Client: The target is a multi-ubiquitin domain-containing protein from Phenylobacterium.

Target sequence: MEIEIMSQPDDVPHHPKPKTYEYFVDNVRYTTDQPALTGAQIKAKVPDWPAGYGLLLDPPGEHGEERLIADDEVVRFDEGHGHLHFTRVPPASYGG

Starting minibinder sequence: PSAREILRIMRRIIRILRRIYYRLAKRGEENSPLGKAISELITRLRRNRYYLYQYIKEYLKSQ

Modelled complex:
């Protein structure tokens, strides 16, 4: 029903390669050329990821809270004003 | 202070230590004895804060 009329440029666009993104797991630097990774992808890049351990995100702002990143949760590196930091944490338990 | 205030204070301490750590890292000192000690302290505080949060959440749920 709606007619979409698009003007295409006369030239093929030339774009620089995407930049590399940095993030930290337990203060160790990692890099990726992707602007986003899932929790599972982040864990897979860490050597010898401990079985059952969670990926805890340190919040970027002063008032944010730490949160556990699900394996299928997408984490973006291209939205922040700083690099993201993660901590490996044992499975959730208390008193233990 | 309330449990939420304690959690907030811990987060602030962690952020201060992280700022110090990355200042050391910028000077190439992240693997010095001081750099390693601060890095380990940050990691332990982040884990302890997470455990405290989980404990409080479970305690309040059981009330």
């Amino acid at each position: 029903m709606e007619i979409e009329i698009m003007s295409q440029p006369d030239d093929v666009p030339h774009h620089p390669k995407p930049k590399t993104y940095e993030y930290f797991v337990d203060n160790v630097r990692y890099t990726t050329d992707q602007p986003a990774l899932t929790g599972a992808q982040i864990k897979a890049k860490v050597p010898d990821w401990p079985a059952g351990y969670g990926l805890l995100l340190d919040p970027p702002g002063e008032h944010g809270e730490e949160r556990l990143i699900a394996d299928d949760e997408v984490v973006r590196f291209d939205e922040g004003h700083g690099h993201l930091h993660f901590t490996r944490v044992p499975p959730a338990s208390y008193g233990g | 202070p309330s449990a939420r205030e304690i959690l907030r204070i811990m987060r602030r301490i962690i952020r201060i230590l992280r700022r110090i750590y990355y200042r050391l890292a910028k000077r190439g000192e992240e693997n010095s004895p001081l750099g390693k000690a601060i890095s380990e302290l940050i990691t332990r505080l982040r884990r302890n804060r997470y455990y405290l949060y989980q404990y409080i959440k479970e305690y309040l749920k059981s009330q």

Consultant: All structures and binding effects here are computational predictions, not experimental measurements.

Client: The first step is Y22->L, in the binder's first helix. What happens?

Consultant: Y22 rests against target F24 and H85 and hydrogen-bonds to H85. With leucine, the modelled interaction is about as strong as before, so the starting design remains the parent, the best design so far. L22 has no stable target contact, but binder R18 gains a hydrogen bond to H85 and binder R11 a salt bridge to target D58, which may compensate.

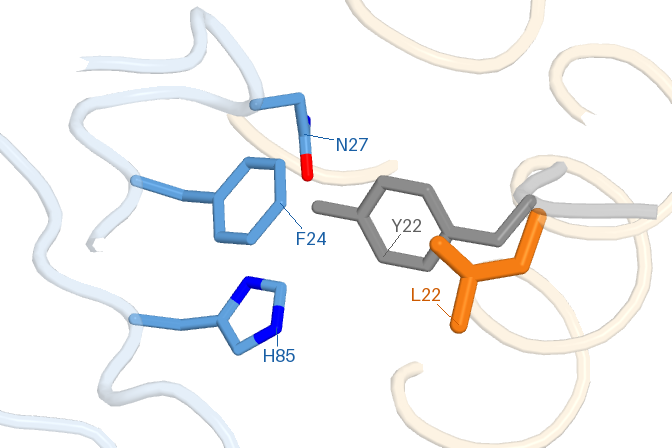
Y22->L beside target F24, N27 and H85, with the old side chain gray, the new one orange and target residues blue. Only one of the repeated predictions is pictured each time, with dashes for its possible hydrogen bonds; the text goes by what most predictions agree on, which may be fewer bonds.

Client: What about T43->I, in the second helix?

Consultant: T43 only grazes target D26, N27 and T87. The modelled interaction gets stronger, and this design becomes the parent. I43 settles against D26, suggesting that the larger, nonpolar side chain fills space that threonine leaves open.

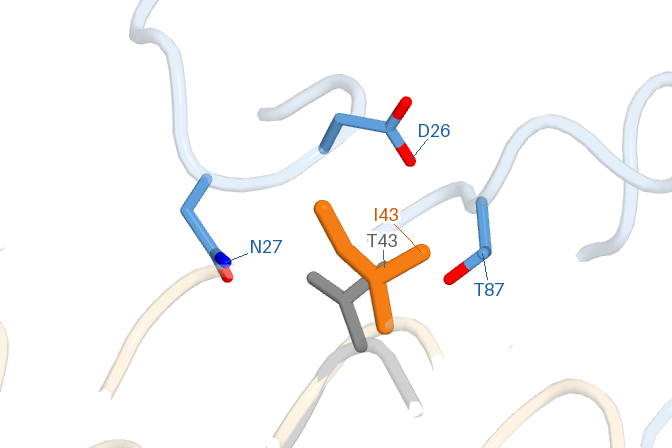
T43->I with target D26, N27 and T87.

Client: And Q54->L, farther along that helix?

Consultant: Q54 has no lasting contact with the target. The replacement strengthens the modelled interaction and is kept. L54 merely brushes target A92, so contacts explain little, although leucine's liking for helices may contribute.

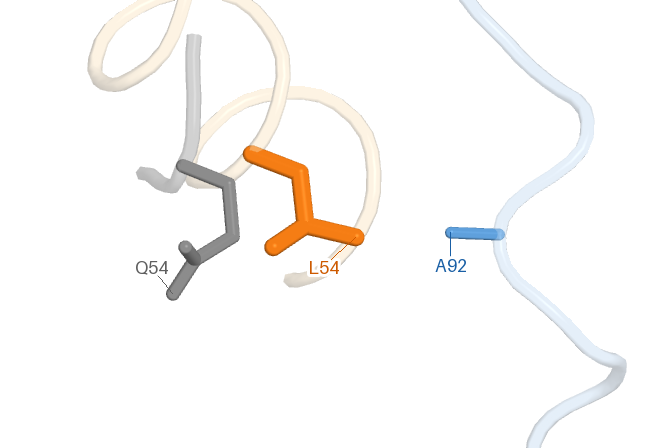
Q54->L with target A92.

Client: What does Y21->F do in the first helix?

Consultant: Y21 lies against target N27. The modelled interaction is essentially unchanged, and the parent keeps tyrosine. F21 lies against N27 too, so the hydroxyl that distinguishes the two rings appears to add little.

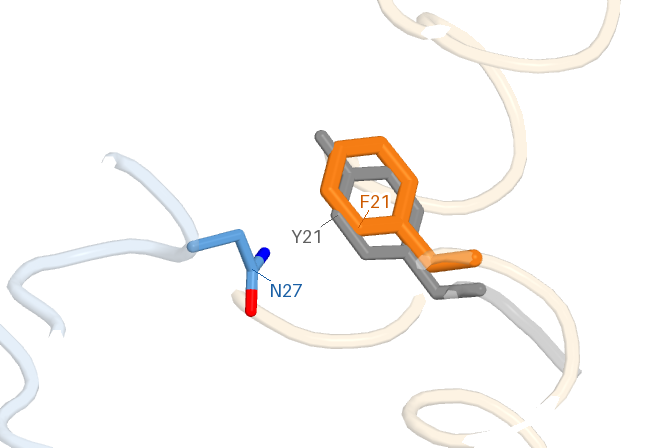
Y21->F with target N27.

Client: And Y21->T at the same position?

Consultant: This replaces the ring resting on target N27 with a short, branched side chain. The modelled interaction gets much weaker, so Y21 stays. T21 makes no consistent target contact, and binder R11 and R15 lose hydrogen bonds to the backbone of target G64 and G61, respectively. Since phenylalanine is tolerated, the ring's bulk probably helps seat the helix.

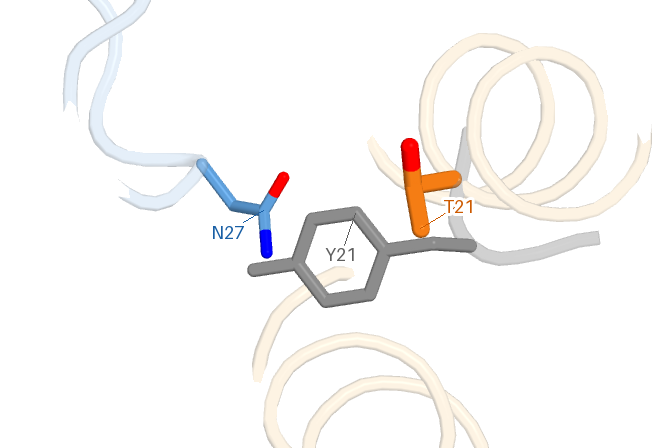
Y21->T with target N27.

Client: How does R46->Q fare in the second helix?

Consultant: In the parent, R46 contacts target L56, D58 and T87, forms salt bridges with D58 and E66, and hydrogen-bonds to T87 and the L56 backbone. Glutamine makes the modelled interaction stronger and is carried forward. Q46 still fits against D58 and T87 and hydrogen-bonds to E66. The contacts alone don't explain the gain. Perhaps a smaller, neutral side chain suits a spot where other binder arginines already serve the target's acids.

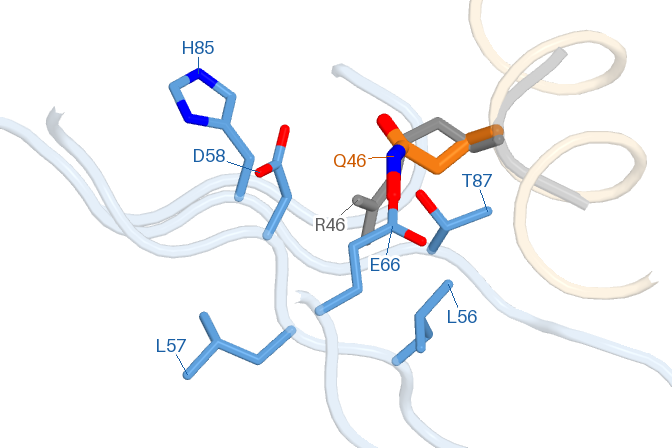
R46->Q with target L56, D58, E66 and T87.

Client: What follows from R18->H, in the first helix?

Consultant: R18 forms a salt bridge with target D58 and leans on target H85. The result is a far weaker modelled interaction, and the parent stands. H18 still touches H85, but the salt bridge is gone. Binder Q46 switches its hydrogen bond from target E66 to D58, and binder R49 stops packing against E66. Histidine, shorter and mostly neutral, probably cannot supply the charge that D58 favors.

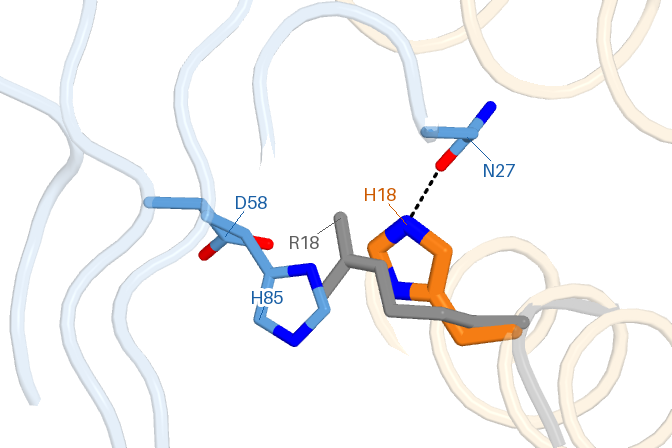
R18->H with target N27, D58 and H85.

Client: Suppose Q46->E and R47->E come together in the second helix?

Consultant: Q46 touches target D58 and T87 and hydrogen-bonds to E66. R47 rests on target P90 and hydrogen-bonds to the backbone of target R88, despite that residue's nearby positive charge. Together the replacements weaken the modelled interaction sharply, and neither is kept. E46 retains contact with T87 but puts negative charge near D58 and E66, while E47 retains P90 but loses the backbone bond. Repulsion and the lost bond are both plausible causes, and this step cannot separate them.

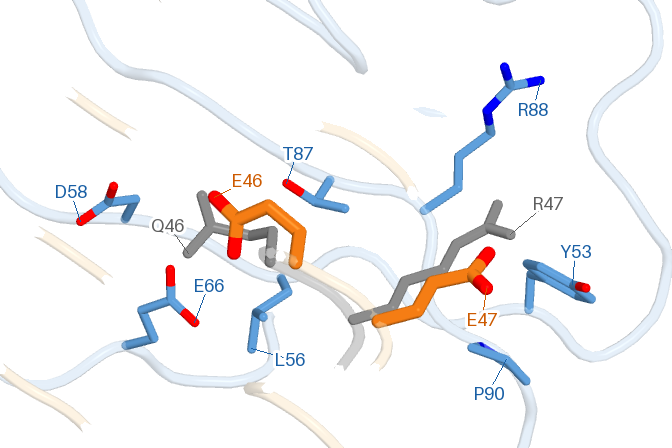
Q46->E and R47->E with target D58, E66, T87, R88 and P90.

Client: What about R47->E alone?

Consultant: R47 again starts on target P90, bonded to the backbone of target R88. The modelled interaction becomes much weaker, so arginine stays. E47 keeps only the P90 contact. An acid might look attractive near R88, but glutamate cannot donate a hydrogen bond to a backbone carbonyl, which likely matters more here. This replacement is damaging enough alone that the cost of E46 remains uncertain.

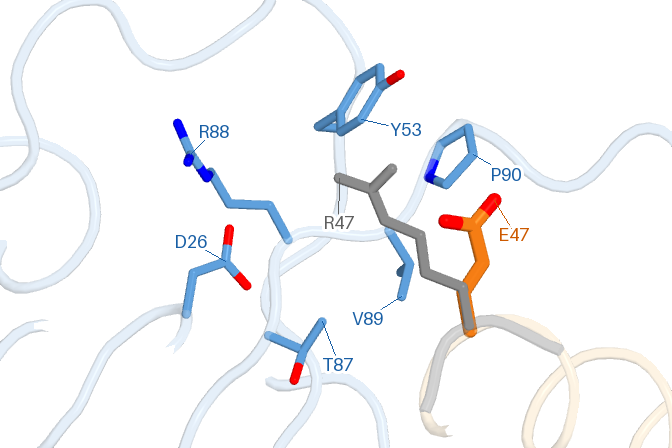
R47->E with target T87, R88, V89 and P90.

Client: The next step pairs Y51->R with Y53->L, both in the binder's second helix. What comes of it?

Consultant: Binder Y51 sits against target P90, while binder Y53 has no regular target partner. The modelled interaction grows stronger, and both replacements enter the parent. R51 holds no steady contact, and L53 only skims target E65 and E66. These contacts don't account for the improvement, and neither replacement can be credited alone.

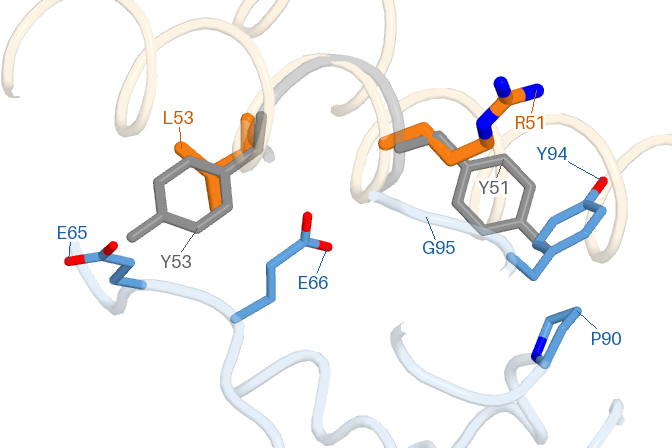
Y51->R and Y53->L with target E65, E66, P90, Y94 and G95.

Client: Back in the first helix, what does R15->Q do?

Consultant: R15 makes a salt bridge to target D58 and hydrogen-bonds to the backbone of target P59 and G61. The modelled interaction gets weaker, and the replacement is dropped. Q15 just reaches G61. Binder R11 picks up a bond to the G61 backbone and contact with target G64, apparently too little to make up for the lost charge and reach.

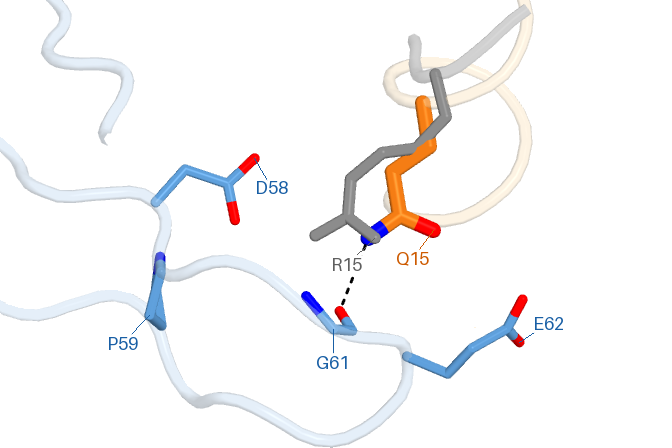
R15->Q with target D58, P59, G61 and E62.

Client: And R15->Q combined with Y21->F?

Consultant: R15 engages target D58, P59 and G61, and Y21 meets target N27. This pair weakens the modelled interaction, leaving the parent as it is. Q15 hardly touches G61, F21 keeps the N27 contact, and binder R11 makes the same adjustments as in the previous step. Given the single replacements, the loss probably comes from position 15.

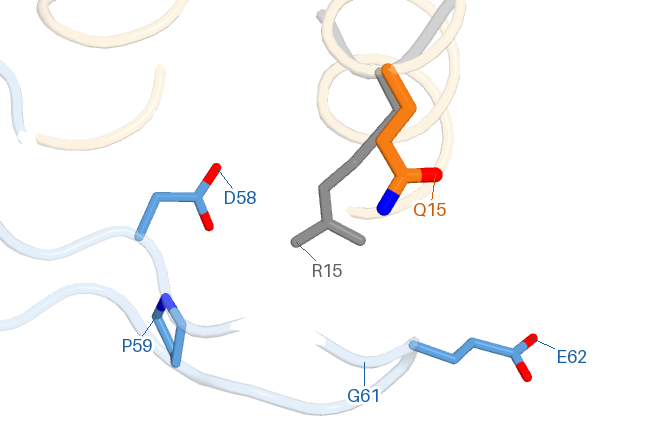
R15->Q, from the paired replacement, with target D58, P59, G61 and E62.

Client: How about R11->L, a turn earlier in that helix?

Consultant: R11 has a salt bridge to target D58 and a hydrogen bond to the backbone of target G64. With leucine the modelled interaction is weaker, so R11 is retained. L11 lies against target P59 and E62. Binder R15 now rests on target G61 but loses its salt bridge and backbone bonds. Binder Q46 gains a bond to D58 and binder Y50 a contact with target V89, yet these seem a poor trade for the arginines' polar network.

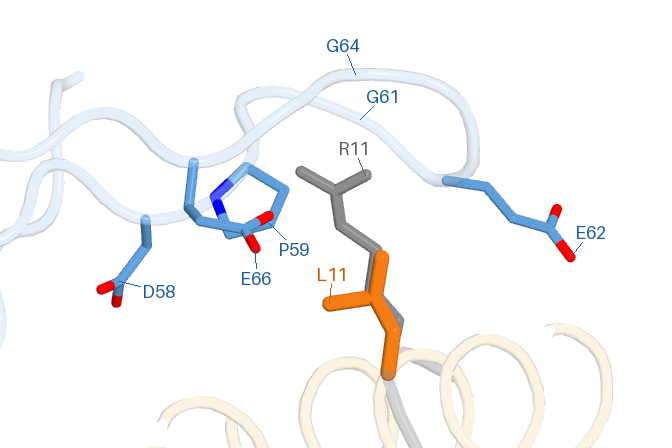
R11->L with target D58, P59, E62 and G64.

Client: What happens with I16->K, also in the first helix?

Consultant: I16 makes no persistent target contact. The modelled interaction holds about level, and the parent is unchanged. K16 finds no partner either, which suggests that extra positive charge does little unless it reaches the target.

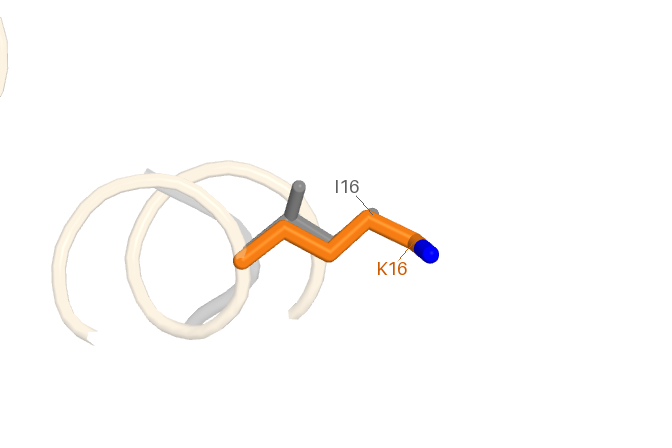
I16->K, with no target residue close enough to be drawn.

Client: And Y50->Q, in the second helix?

Consultant: Y50 nestles against target L56 and L68. The modelled interaction weakens greatly, and tyrosine stays. Q50 instead hydrogen-bonds to target T87 and touches V89. Binder R12 gains a salt bridge with target E62, but binder I43, Q46 and R47 lose their packing against target D26, D58 and P90, respectively. The large ring probably anchors this helix on the nonpolar leucines in a way glutamine cannot.

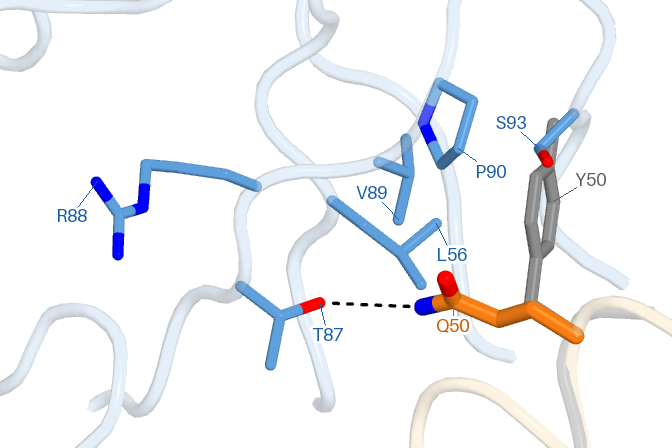
Y50->Q, with the old binder laid onto the new pose, beside target L56, T87, V89 and P90.

Client: What does R15->F give in the first helix?

Consultant: The parent's R15 pairs with target D58 and bonds to the backbone of P59 and G61. The modelled interaction comes out much weaker, and the replacement is not kept. F15 lies against G61 without those polar bonds. Binder R11 leaves D58 for target E65 and the E62 backbone, binder Q46 shifts its bond from target E66 to D58, and binder I42 loses contact with target N27. Both glutamine and phenylalanine remove the charge, but a bulky ring with no hydrogen-bond donor probably suits this acidic loop even less.

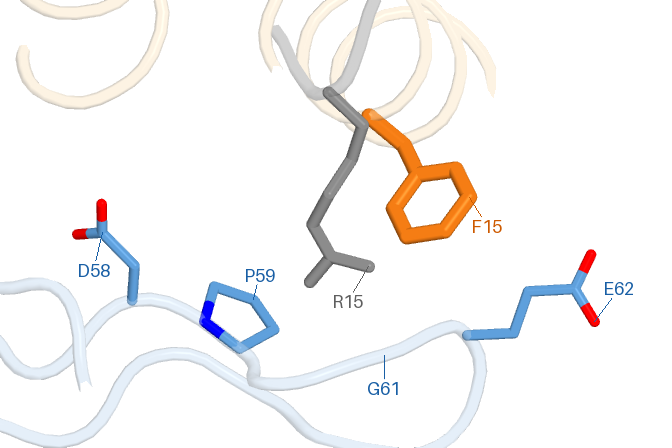
R15->F with target D58, P59, G61 and E62.

Client: Which design is best overall?

Consultant: It is the parent carrying T43->I, R46->Q, Y51->R, Y53->L and Q54->L. Its modelled interaction is much stronger than the starting design's, and its interface is predicted with confidence.

Final sequence: PSAREILRIMRRIIRILRRIYYRLAKRGEENSPLGKAISELIIRLQRNRYRLLLYIKEYLKSQ

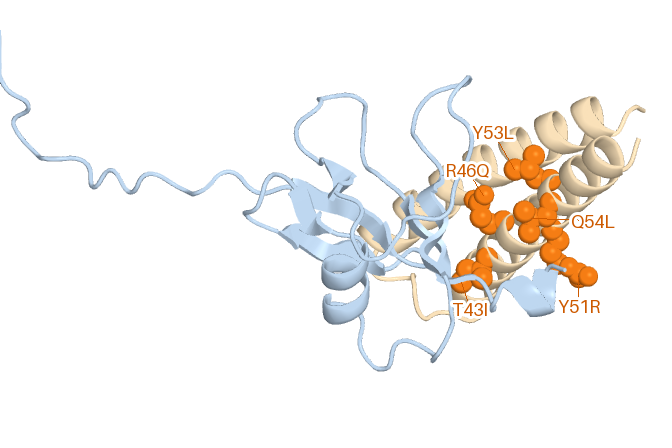
The whole final complex, with the target pale blue, the binder pale orange and side chains that differ from the start as orange spheres.

Client: So what does this target want from a binder?

Consultant: On the first helix, the predictions favor arginines at 11, 15 and 18, gathered around target D58, with R11 and R15 also bonding to the neighboring loop's backbone. They favor an aromatic ring at 21, tyrosine or phenylalanine, against target N27. Position 22 tolerates leucine, and 16 tolerates lysine.

On the second helix, they favor isoleucine at 43 against target D26, neutral glutamine at 46 among target D58, E66 and T87, arginine at 47 for the backbone of target R88, and tyrosine at 50 over target L56 and L68. Binder R49 and K57 form salt bridges with target E66 and E65, respectively, though no step tests them. Binder L54 and the R51 and L53 pair are favored for reasons the contacts leave unclear.

The predictions argue against removing the charge at 11, 15 or 18, trading the rings at 21 or 50 for smaller polar side chains, and placing an acid at 47. An acid at 46 is also suspect, though it is never tested alone.